A minibinder for the UPF0146 protein SCAL_001616

How can a helical binder settle against a surface that mixes greasy side chains, charges and exposed backbone? Burying the greasy parts is favorable, but every polar group taken out of water needs a new partner. That was the problem posed by a patch of strands and loops on SCAL_001616, a UPF0146 protein from Syntrophoarchaeum.

The target sequence was: MVDGAEKFIAEYILKHYSGPVVEVGIGKYTAVADHIHRSGILIRTTDIIPEDEMSDAPGYVKDDILSPDIEIYKGADIIYSIRPPEELQVSIARVASAVGADLILKPLGSEIVDISKYFKHFEVVNLGGATIICYRS

The 82-residue minibinder began as: QEQVYYIRVGRNWVQFTSEEDRRMGYIAALRLMRRMVIEEKEAGGDRDRLENIAENARAILRESPGDPEIRRLAEEVLRLIQ

Structure prediction before any mutation:
């Protein structure tokens, strides 16, 4: 399942952040993380899938964002998530805020939960036809 | 030439253009911002937060100059902030 936005999101992150970077909910779609990884930025990726099934994901660590191991996220300057389910968005925001990281969400259609209260500022950005929301701590 | 995108709807991929994805994303964001303004004003009306929302509504309006639904939603958000 691929949309055409992956290079623009990766390029946005590379333009604005030095890392470390964390992706939450990578699933089987590794293209964004691969782009960031190839450019030399430290990246970790997370999902609930067993680690032995995720050998192709750069820096993969199994973690449930509903019960997170906060050490995975400490030190990140940006966390991002591609089409996160609505029920995860608050937990992602809480973790990003707790570690002082910025957050980028690429929503699934209209599935946007109001998480702006966890951040000082947000910006709605269109990147090559993909709308993302950038939250800044 | 418009680029073509796919988004997931249920178990299927639905093809649409980058202009349609842009429009859908902006409308969704504006609807969220409308609710955020209402809730913020009930909570005391923090002017920094309201101005951040207004900045986003104005930017969306500038990037979509002929879309009547975006215009209506963005102008509503801005009016509610006043």
């Amino acid at each position: 399942m691929v949309d055409g936005a992956e290079k623009f999101i990766a390029e946005y992150i590379l333009k604005h952040y030095s890392g470390p970077v964390v992706e939450v909910g990578i699933g089987k779609y590794t293209a964004v993380a691969d782009h960031i990884h190839r450019s030399g930025i430290l990246i970790r990726t997370t999902d609930i899938i067993p680690e032995d099934e995720m050998s192709d994901a750069p820096g993969y660590v199994k973690d449930d964002i509903l019960s997170p191991d906060i050490e995975i996220y400490k030190g990140a300057d940006i966390i991002y998530s591609i089409r996160p389910p609505e029920e995860l968005q608050v937990s992602i925001a809480r973790v990003a805020s707790a570690v002082g990281a910025d957050l980028i969400l690429k929503p699934l259609g209209s599935e946007i939960v109001d998480i702006s209260k966890y951040f000082k500022h947000f910006e709605v950005v269109n990147l090559g036809g993909a709308t993302i929301i950038c939250y800044r701590s | 030439q418009e680029q073509v995108y796919y988004i997931r709807v249920g178990r299927n991929w639905v093809q649409f253009t980058s202009e349609e994805d842009r429009r859908m994303g902006y409308i969704a964001a504006l609807r969220l911002m409308r609710r955020m303004v209402i809730e913020e004003k009930e909570a005391g009306g923090d002017r920094d937060r309201l101005e951040n929302i207004a900045e986003n509504a104005r930017a969306i309006l500038r990037e979509s100059p002929g879309d009547p639904e975006i215009r209506r939603l963005a102008e509503e958000v801005l009016r509610l902030i006043q």

All structures and outcomes here were computed, and none was checked by experiment.

In the starting model, the binder's first helix lay across target Ile112, Asp114, Phe122, Val124 and Asn126, while its second followed the target strand from His121 to Val124. Each candidate was made from the best design so far, the working design, and compared with it.

1. The Asn52Phe substitution greatly reduced predicted affinity. From the second helix, the asparagine had hydrogen-bonded to target His121 and the backbone of Phe122. A phenyl ring can make neither bond, which may explain the loss, although the candidate could not be placed reliably on the target. Asn52 stayed.

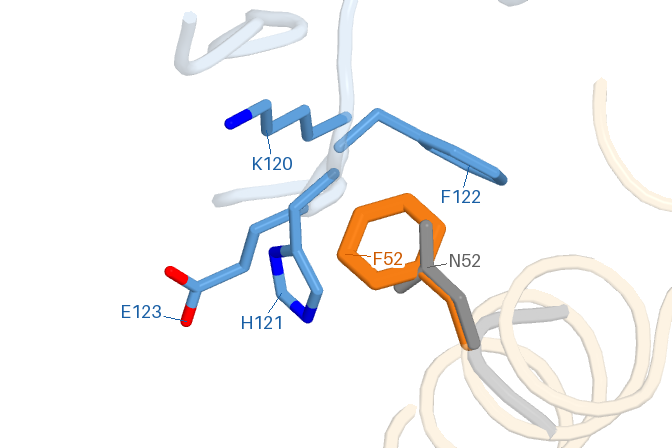
Asn52Phe is overlaid on the earlier pose near target His121 and Phe122, with the old side chain gray, the new one orange and target residues blue. Here and below, any dashes link polar atoms that lie close in one sampled model; the text goes by what most predictions agree on, which may be fewer bonds.

2. The predicted effect of Ser18Glu was much stronger binding. Serine and glutamate alike, at this spot in the first helix, only grazed target Gly128 and Gly129, so the contacts did not explain the gain. Glu18 entered the working design.

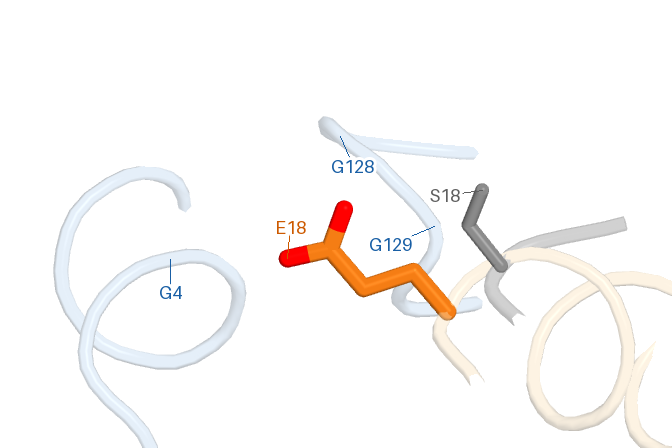
Ser18Glu is shown beside target Gly4, Gly128 and Gly129.

3. The binder bearing Leu32Lys was predicted to outperform the working design. The first-helix leucine had rested against target Ile112 and Asp114. Lysine kept both, reached Val113 and hydrogen-bonded to the Ile112 backbone, and its positive charge may have suited the acidic neighbor. The binder shifted, losing among other contacts a salt bridge from its Asp21 to target Lys106, but the change was carried forward.

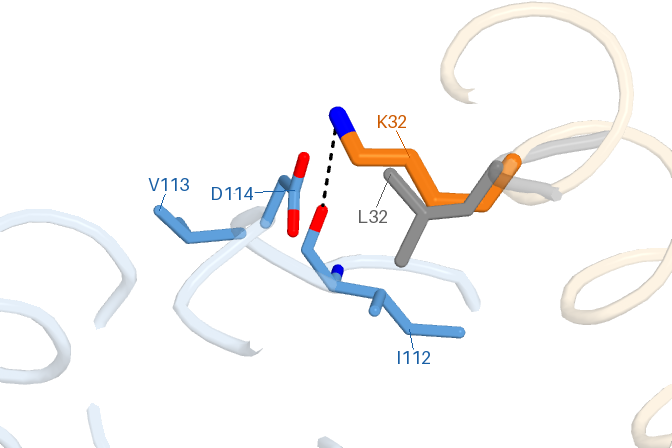
Leu32Lys is shown with target Ile112, Val113 and Asp114.

4. The modelled outcome of Asn52Leu was a large loss of engagement. Leucine still lay against target His121 and Phe122 but bonded to neither, and as the pose moved, binder Glu55 also lost its hydrogen bond to His121. Similar bulk was apparently no substitute for the amide.

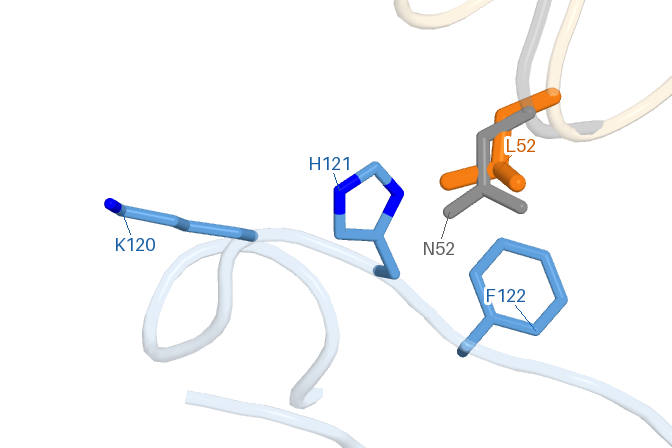
Asn52Leu is shown against target Lys120, His121 and Phe122.

5. The Asn56Trp substitution sharply lowered computed affinity. One turn along from Asn52, this asparagine had hydrogen-bonded to the target backbone at Phe122 and Val124. An amide can both donate and accept, much as a neighboring strand would, and the bulky indole probably could not stand in for it. No trustworthy pose emerged.

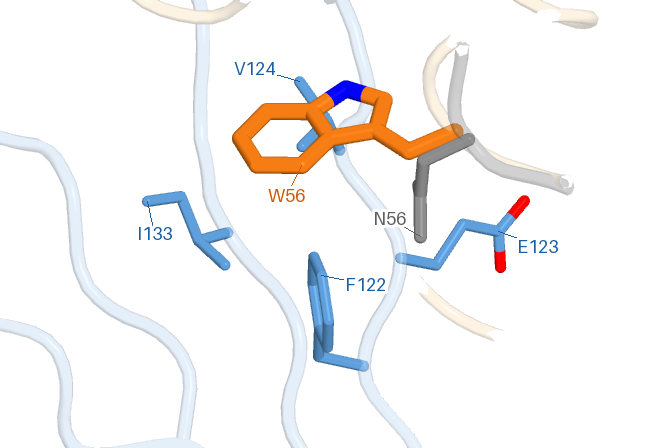
Asn56Trp is overlaid on the earlier pose beside target Phe122, Glu123 and Val124.

6. The expected effect of Ile60Val was much weaker binding. Isoleucine had reached from the second helix to target Val124, whereas valine, one carbon smaller, held no lasting contact, and the binder moved. That small nonpolar contact seemed to matter a great deal.

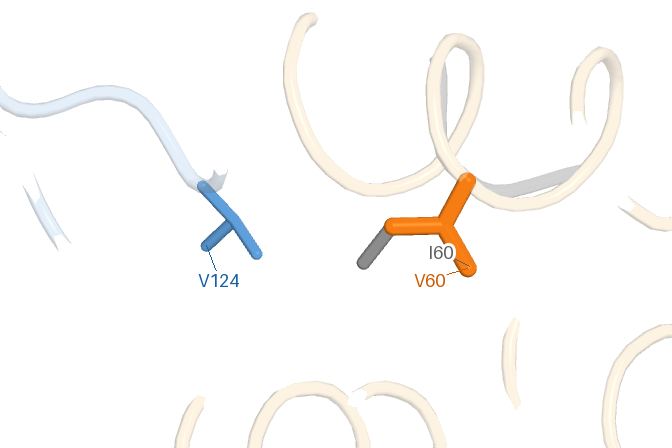
Ile60Val is shown opposite target Val124.

7. The candidate bearing Gln3Phe performed about like the working design in the prediction. The glutamine, in a binder loop, had no regular partner, while phenylalanine lay against target Gly4, Ala5 and Glu6. The extra contact brought no evident benefit, and the change was dropped.

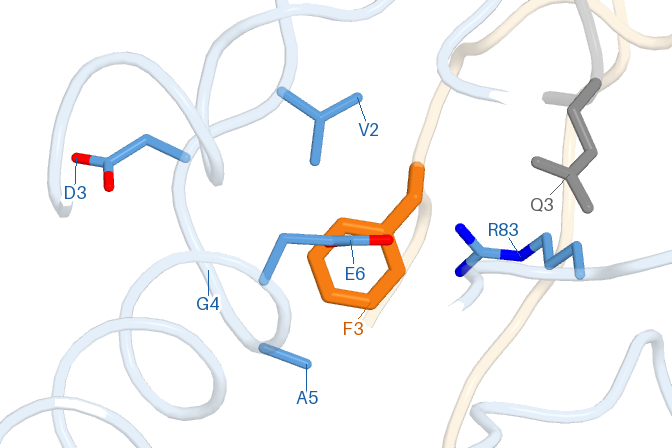
Gln3Phe is shown near target Gly4, Ala5 and Glu6, with the old binder overlaid on the new pose.

8. For Asn52Lys, the computed outcome was a severe loss of engagement, with no dependable pose to inspect. Lysine can donate hydrogen bonds, but it is long and charged, and probably could not reproduce the short amide's fit to target His121 and the Phe122 backbone.

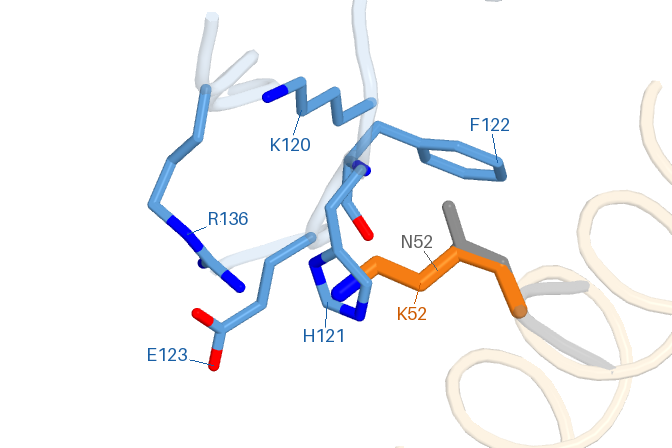
Asn52Lys is overlaid on the earlier pose near target Lys120, His121, Phe122 and Glu123.

9. The Met36Asn substitution reduced predicted affinity. Methionine, in the first helix, had leaned on target Asp114 and Phe122. Asparagine left the ring and hydrogen-bonded to Asp114 and Ser116, and the shifted binder found new bonds to the target backbone elsewhere. These apparently did not repay the lost packing.

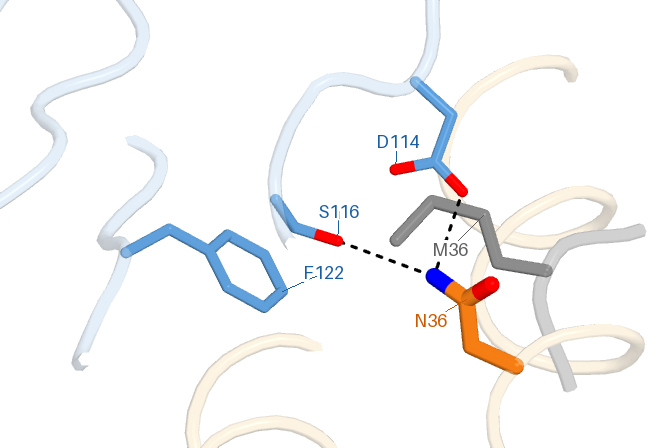
Met36Asn is shown among target Asp114, Ser116 and Phe122.

10. With Gly25Gln, binding was expected to weaken. The first-helix glycine had only brushed target Thr131, whereas glutamine hydrogen-bonded to it and to the Pro107 backbone. However, the binder moved, parting its Tyr26 from target Asn126 and its Ala29 from target Val124. Making room for a side chain may have cost more than it earned.

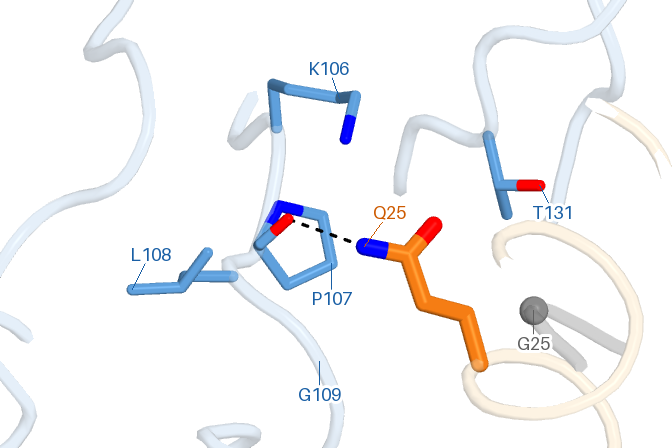
Gly25Gln is shown with target Pro107, Gly109 and Thr131.

11. The binder carrying Asp21Asn was predicted to roughly match the working design. The first-helix aspartate had scarcely met target Gly129, while asparagine rested on it and bonded to its backbone. In the altered pose, binder Tyr5 also reached that loop. None of this yielded a clear advantage, and the change was not kept.

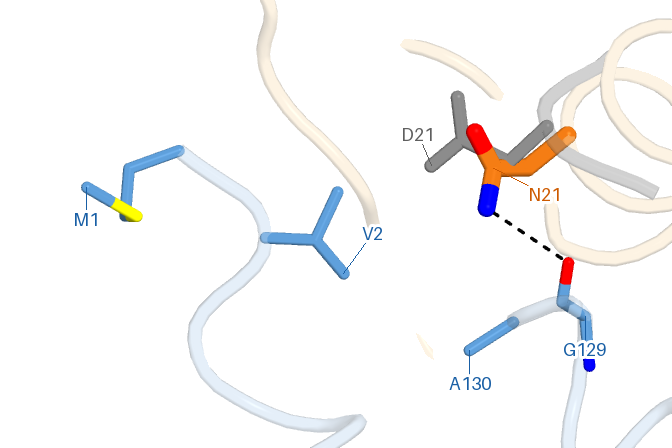
Asp21Asn is shown near target Gly129 and Ala130.

12. The predicted outcome of Lys32Tyr was a heavy loss of engagement. Tyrosine hydrogen-bonded to target Asp114 and Ser116 but gave up Val113 and the bond to the Ile112 backbone. Binder Met36 also lost touch with target Asp114, and binder Glu55 lost its bond to His121, suggesting that the ring displaced the binder unfavorably.

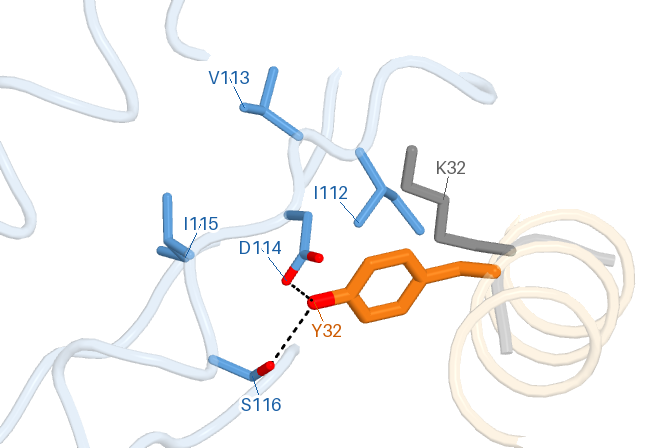
Lys32Tyr is shown along target Ile112 through Ser116.

13. The Met36Thr substitution cut modelled affinity steeply. Threonine hydrogen-bonded to target Asp114 in a shifted pose but did not reach Phe122. As with asparagine, a short polar group seemed a poor trade for a long nonpolar one against that ring.

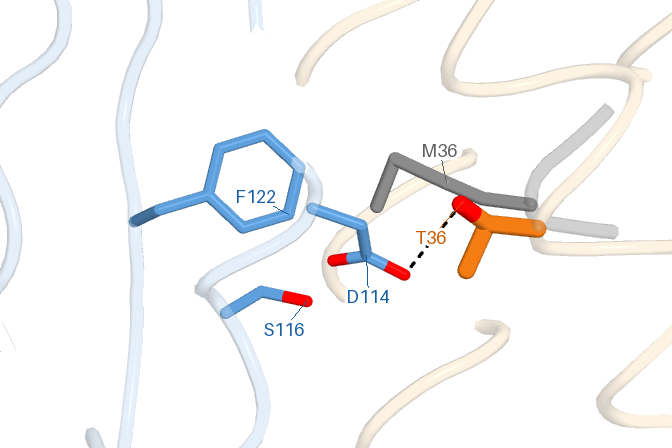
Met36Thr is shown with target Asp114, Ser116 and Phe122.

14. The predicted effect of Arg22Phe was weaker binding. This first-helix position kept its main-chain hydrogen bond with target Gly129, and the ring settled against that glycine. Arginine's packing and hydrogen bond with target Asn126 disappeared, which plausibly accounted for the decline.

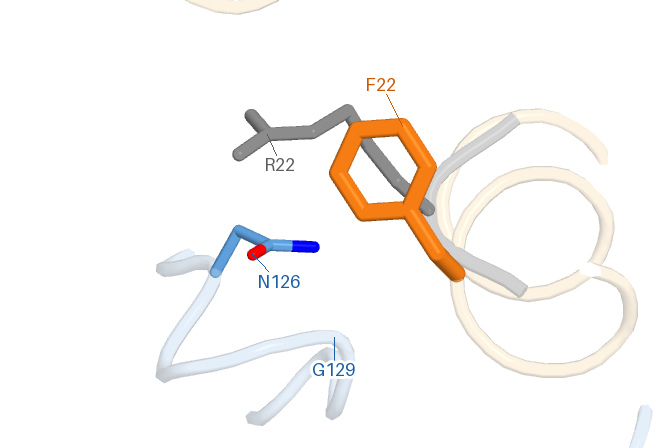
Arg22Phe is shown beside target Asn126 and Gly129.

15. The candidate bearing Tyr26His underperformed the working design in the model. Tyrosine had stretched from the first helix across target Val124 and Asn126. Histidine instead hydrogen-bonded to Asn126 and Thr131, and the accompanying shift took binder Ala29 off Val124 too. Losing cover over that valine was a likely cause.

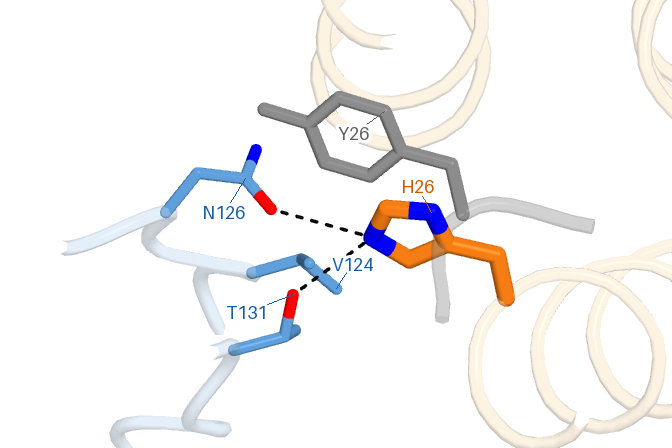
Tyr26His is shown with target Val124, Asn126 and Thr131.

16. The computed outcome of Lys32Thr was a loss of engagement. Threonine touched only target Ile112, without lysine's backbone bond or its reach to Val113 and Asp114, and the pose moved. The lost contacts may have contributed, as may threonine's branched shape, which sits poorly in helices.

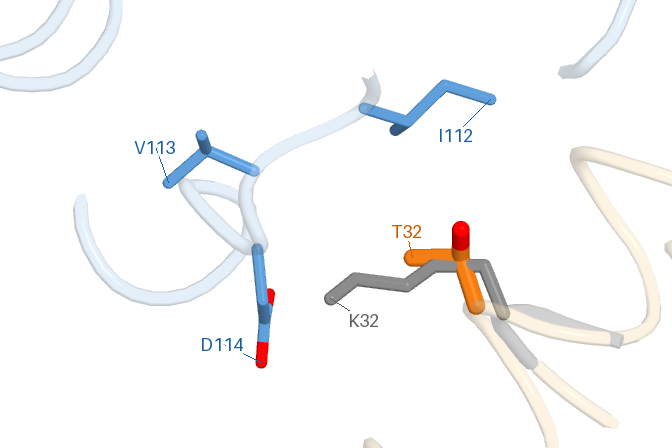
Lys32Thr is shown against target Ile112, Val113 and Asp114.

17. The Asp21Glu substitution enhanced predicted affinity. With one more methylene and some adjustment of the pose, glutamate rested on target Gly129, which aspartate had merely skimmed. Reach may have helped, but asparagine had also met that glycine without benefit, so contact alone was not the explanation. Glu21 joined Glu18 and Lys32 in the working design.

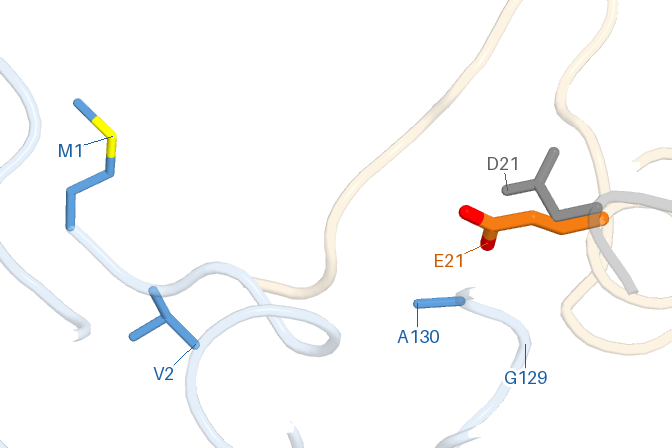
Asp21Glu is shown near target Met1, Val2, Gly129 and Ala130.

18. With Lys32Ser, binding was expected to be neither clearly stronger nor weaker. Like threonine, serine touched only target Ile112, but here the pose held and binder Gln3 picked up target Phe8. Lysine's backbone bond therefore seemed dispensable, at least with Glu21 present. Without a gain, Lys32 remained.

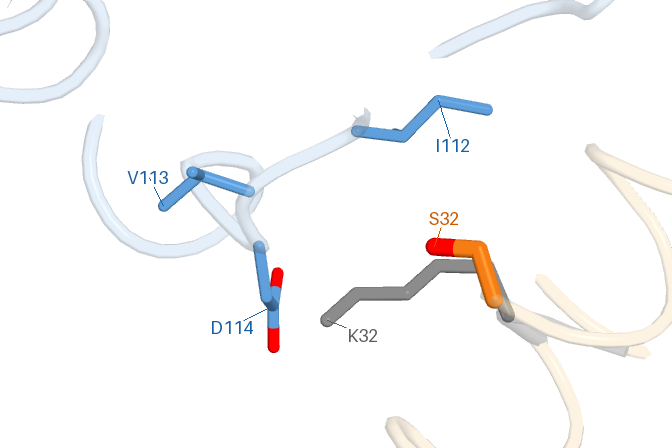
Lys32Ser is shown beside target Ile112, Val113 and Asp114.

19. The binder bearing Glu18Gln was computed to perform much like the working design. Glutamate by now lay against target Gly128, and glutamine did the same while adding a hydrogen bond to its backbone. A negative charge appeared unnecessary here, but the amide offered no clear benefit, so Glu18 stayed.

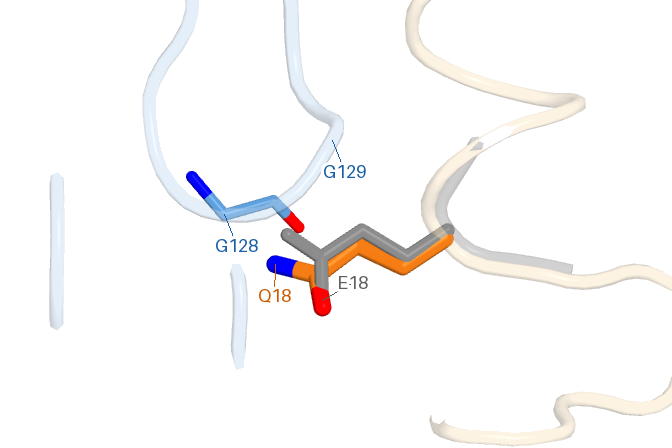
Glu18Gln is shown with target Gly128 and Gly129.

The best design overall was Ser18Glu/Asp21Glu/Leu32Lys, which had a confidently modelled interface and was predicted to bind far better than the starting design.

Its sequence was: QEQVYYIRVGRNWVQFTEEEERRMGYIAALRKMRRMVIEEKEAGGDRDRLENIAENARAILRESPGDPEIRRLAEEVLRLIQ

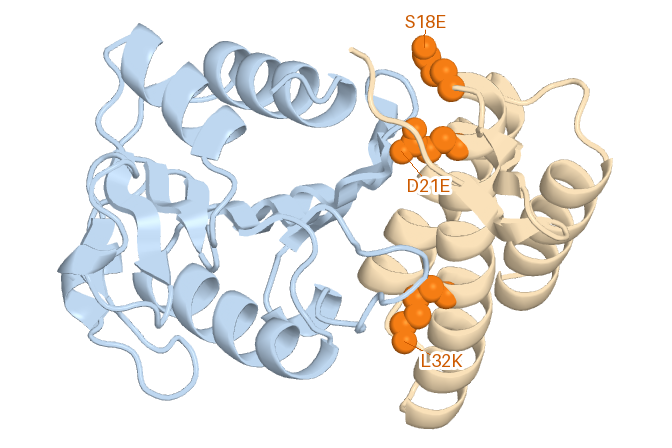
The final complex is shown with the target pale blue, the binder pale orange and the Ser18Glu/Asp21Glu/Leu32Lys side chains as orange spheres.

So what did this target want? Along its strand, the predictions favored short amides at binder positions 52 and 56, bonded to the backbone of target Phe122 and Val124. Around these they favored side chains large enough to pack, with binder Met36 on Phe122, binder Tyr26 and Ile60 on Val124, and binder Arg22 on Asn126.

Facing the target's glycine loop, they favored glutamate or glutamine at binder position 18 and glutamate at 21. At binder position 32, lysine was preferred to leucine, threonine and especially tyrosine, although serine did about as well.

The changes to avoid, by these predictions, were replacing either strand-binding asparagine, shortening Ile60, and putting a side chain as large as glutamine at Gly25. Trading packing for new hydrogen bonds, as at binder positions 26 and 36, repeatedly left the modelled interface worse.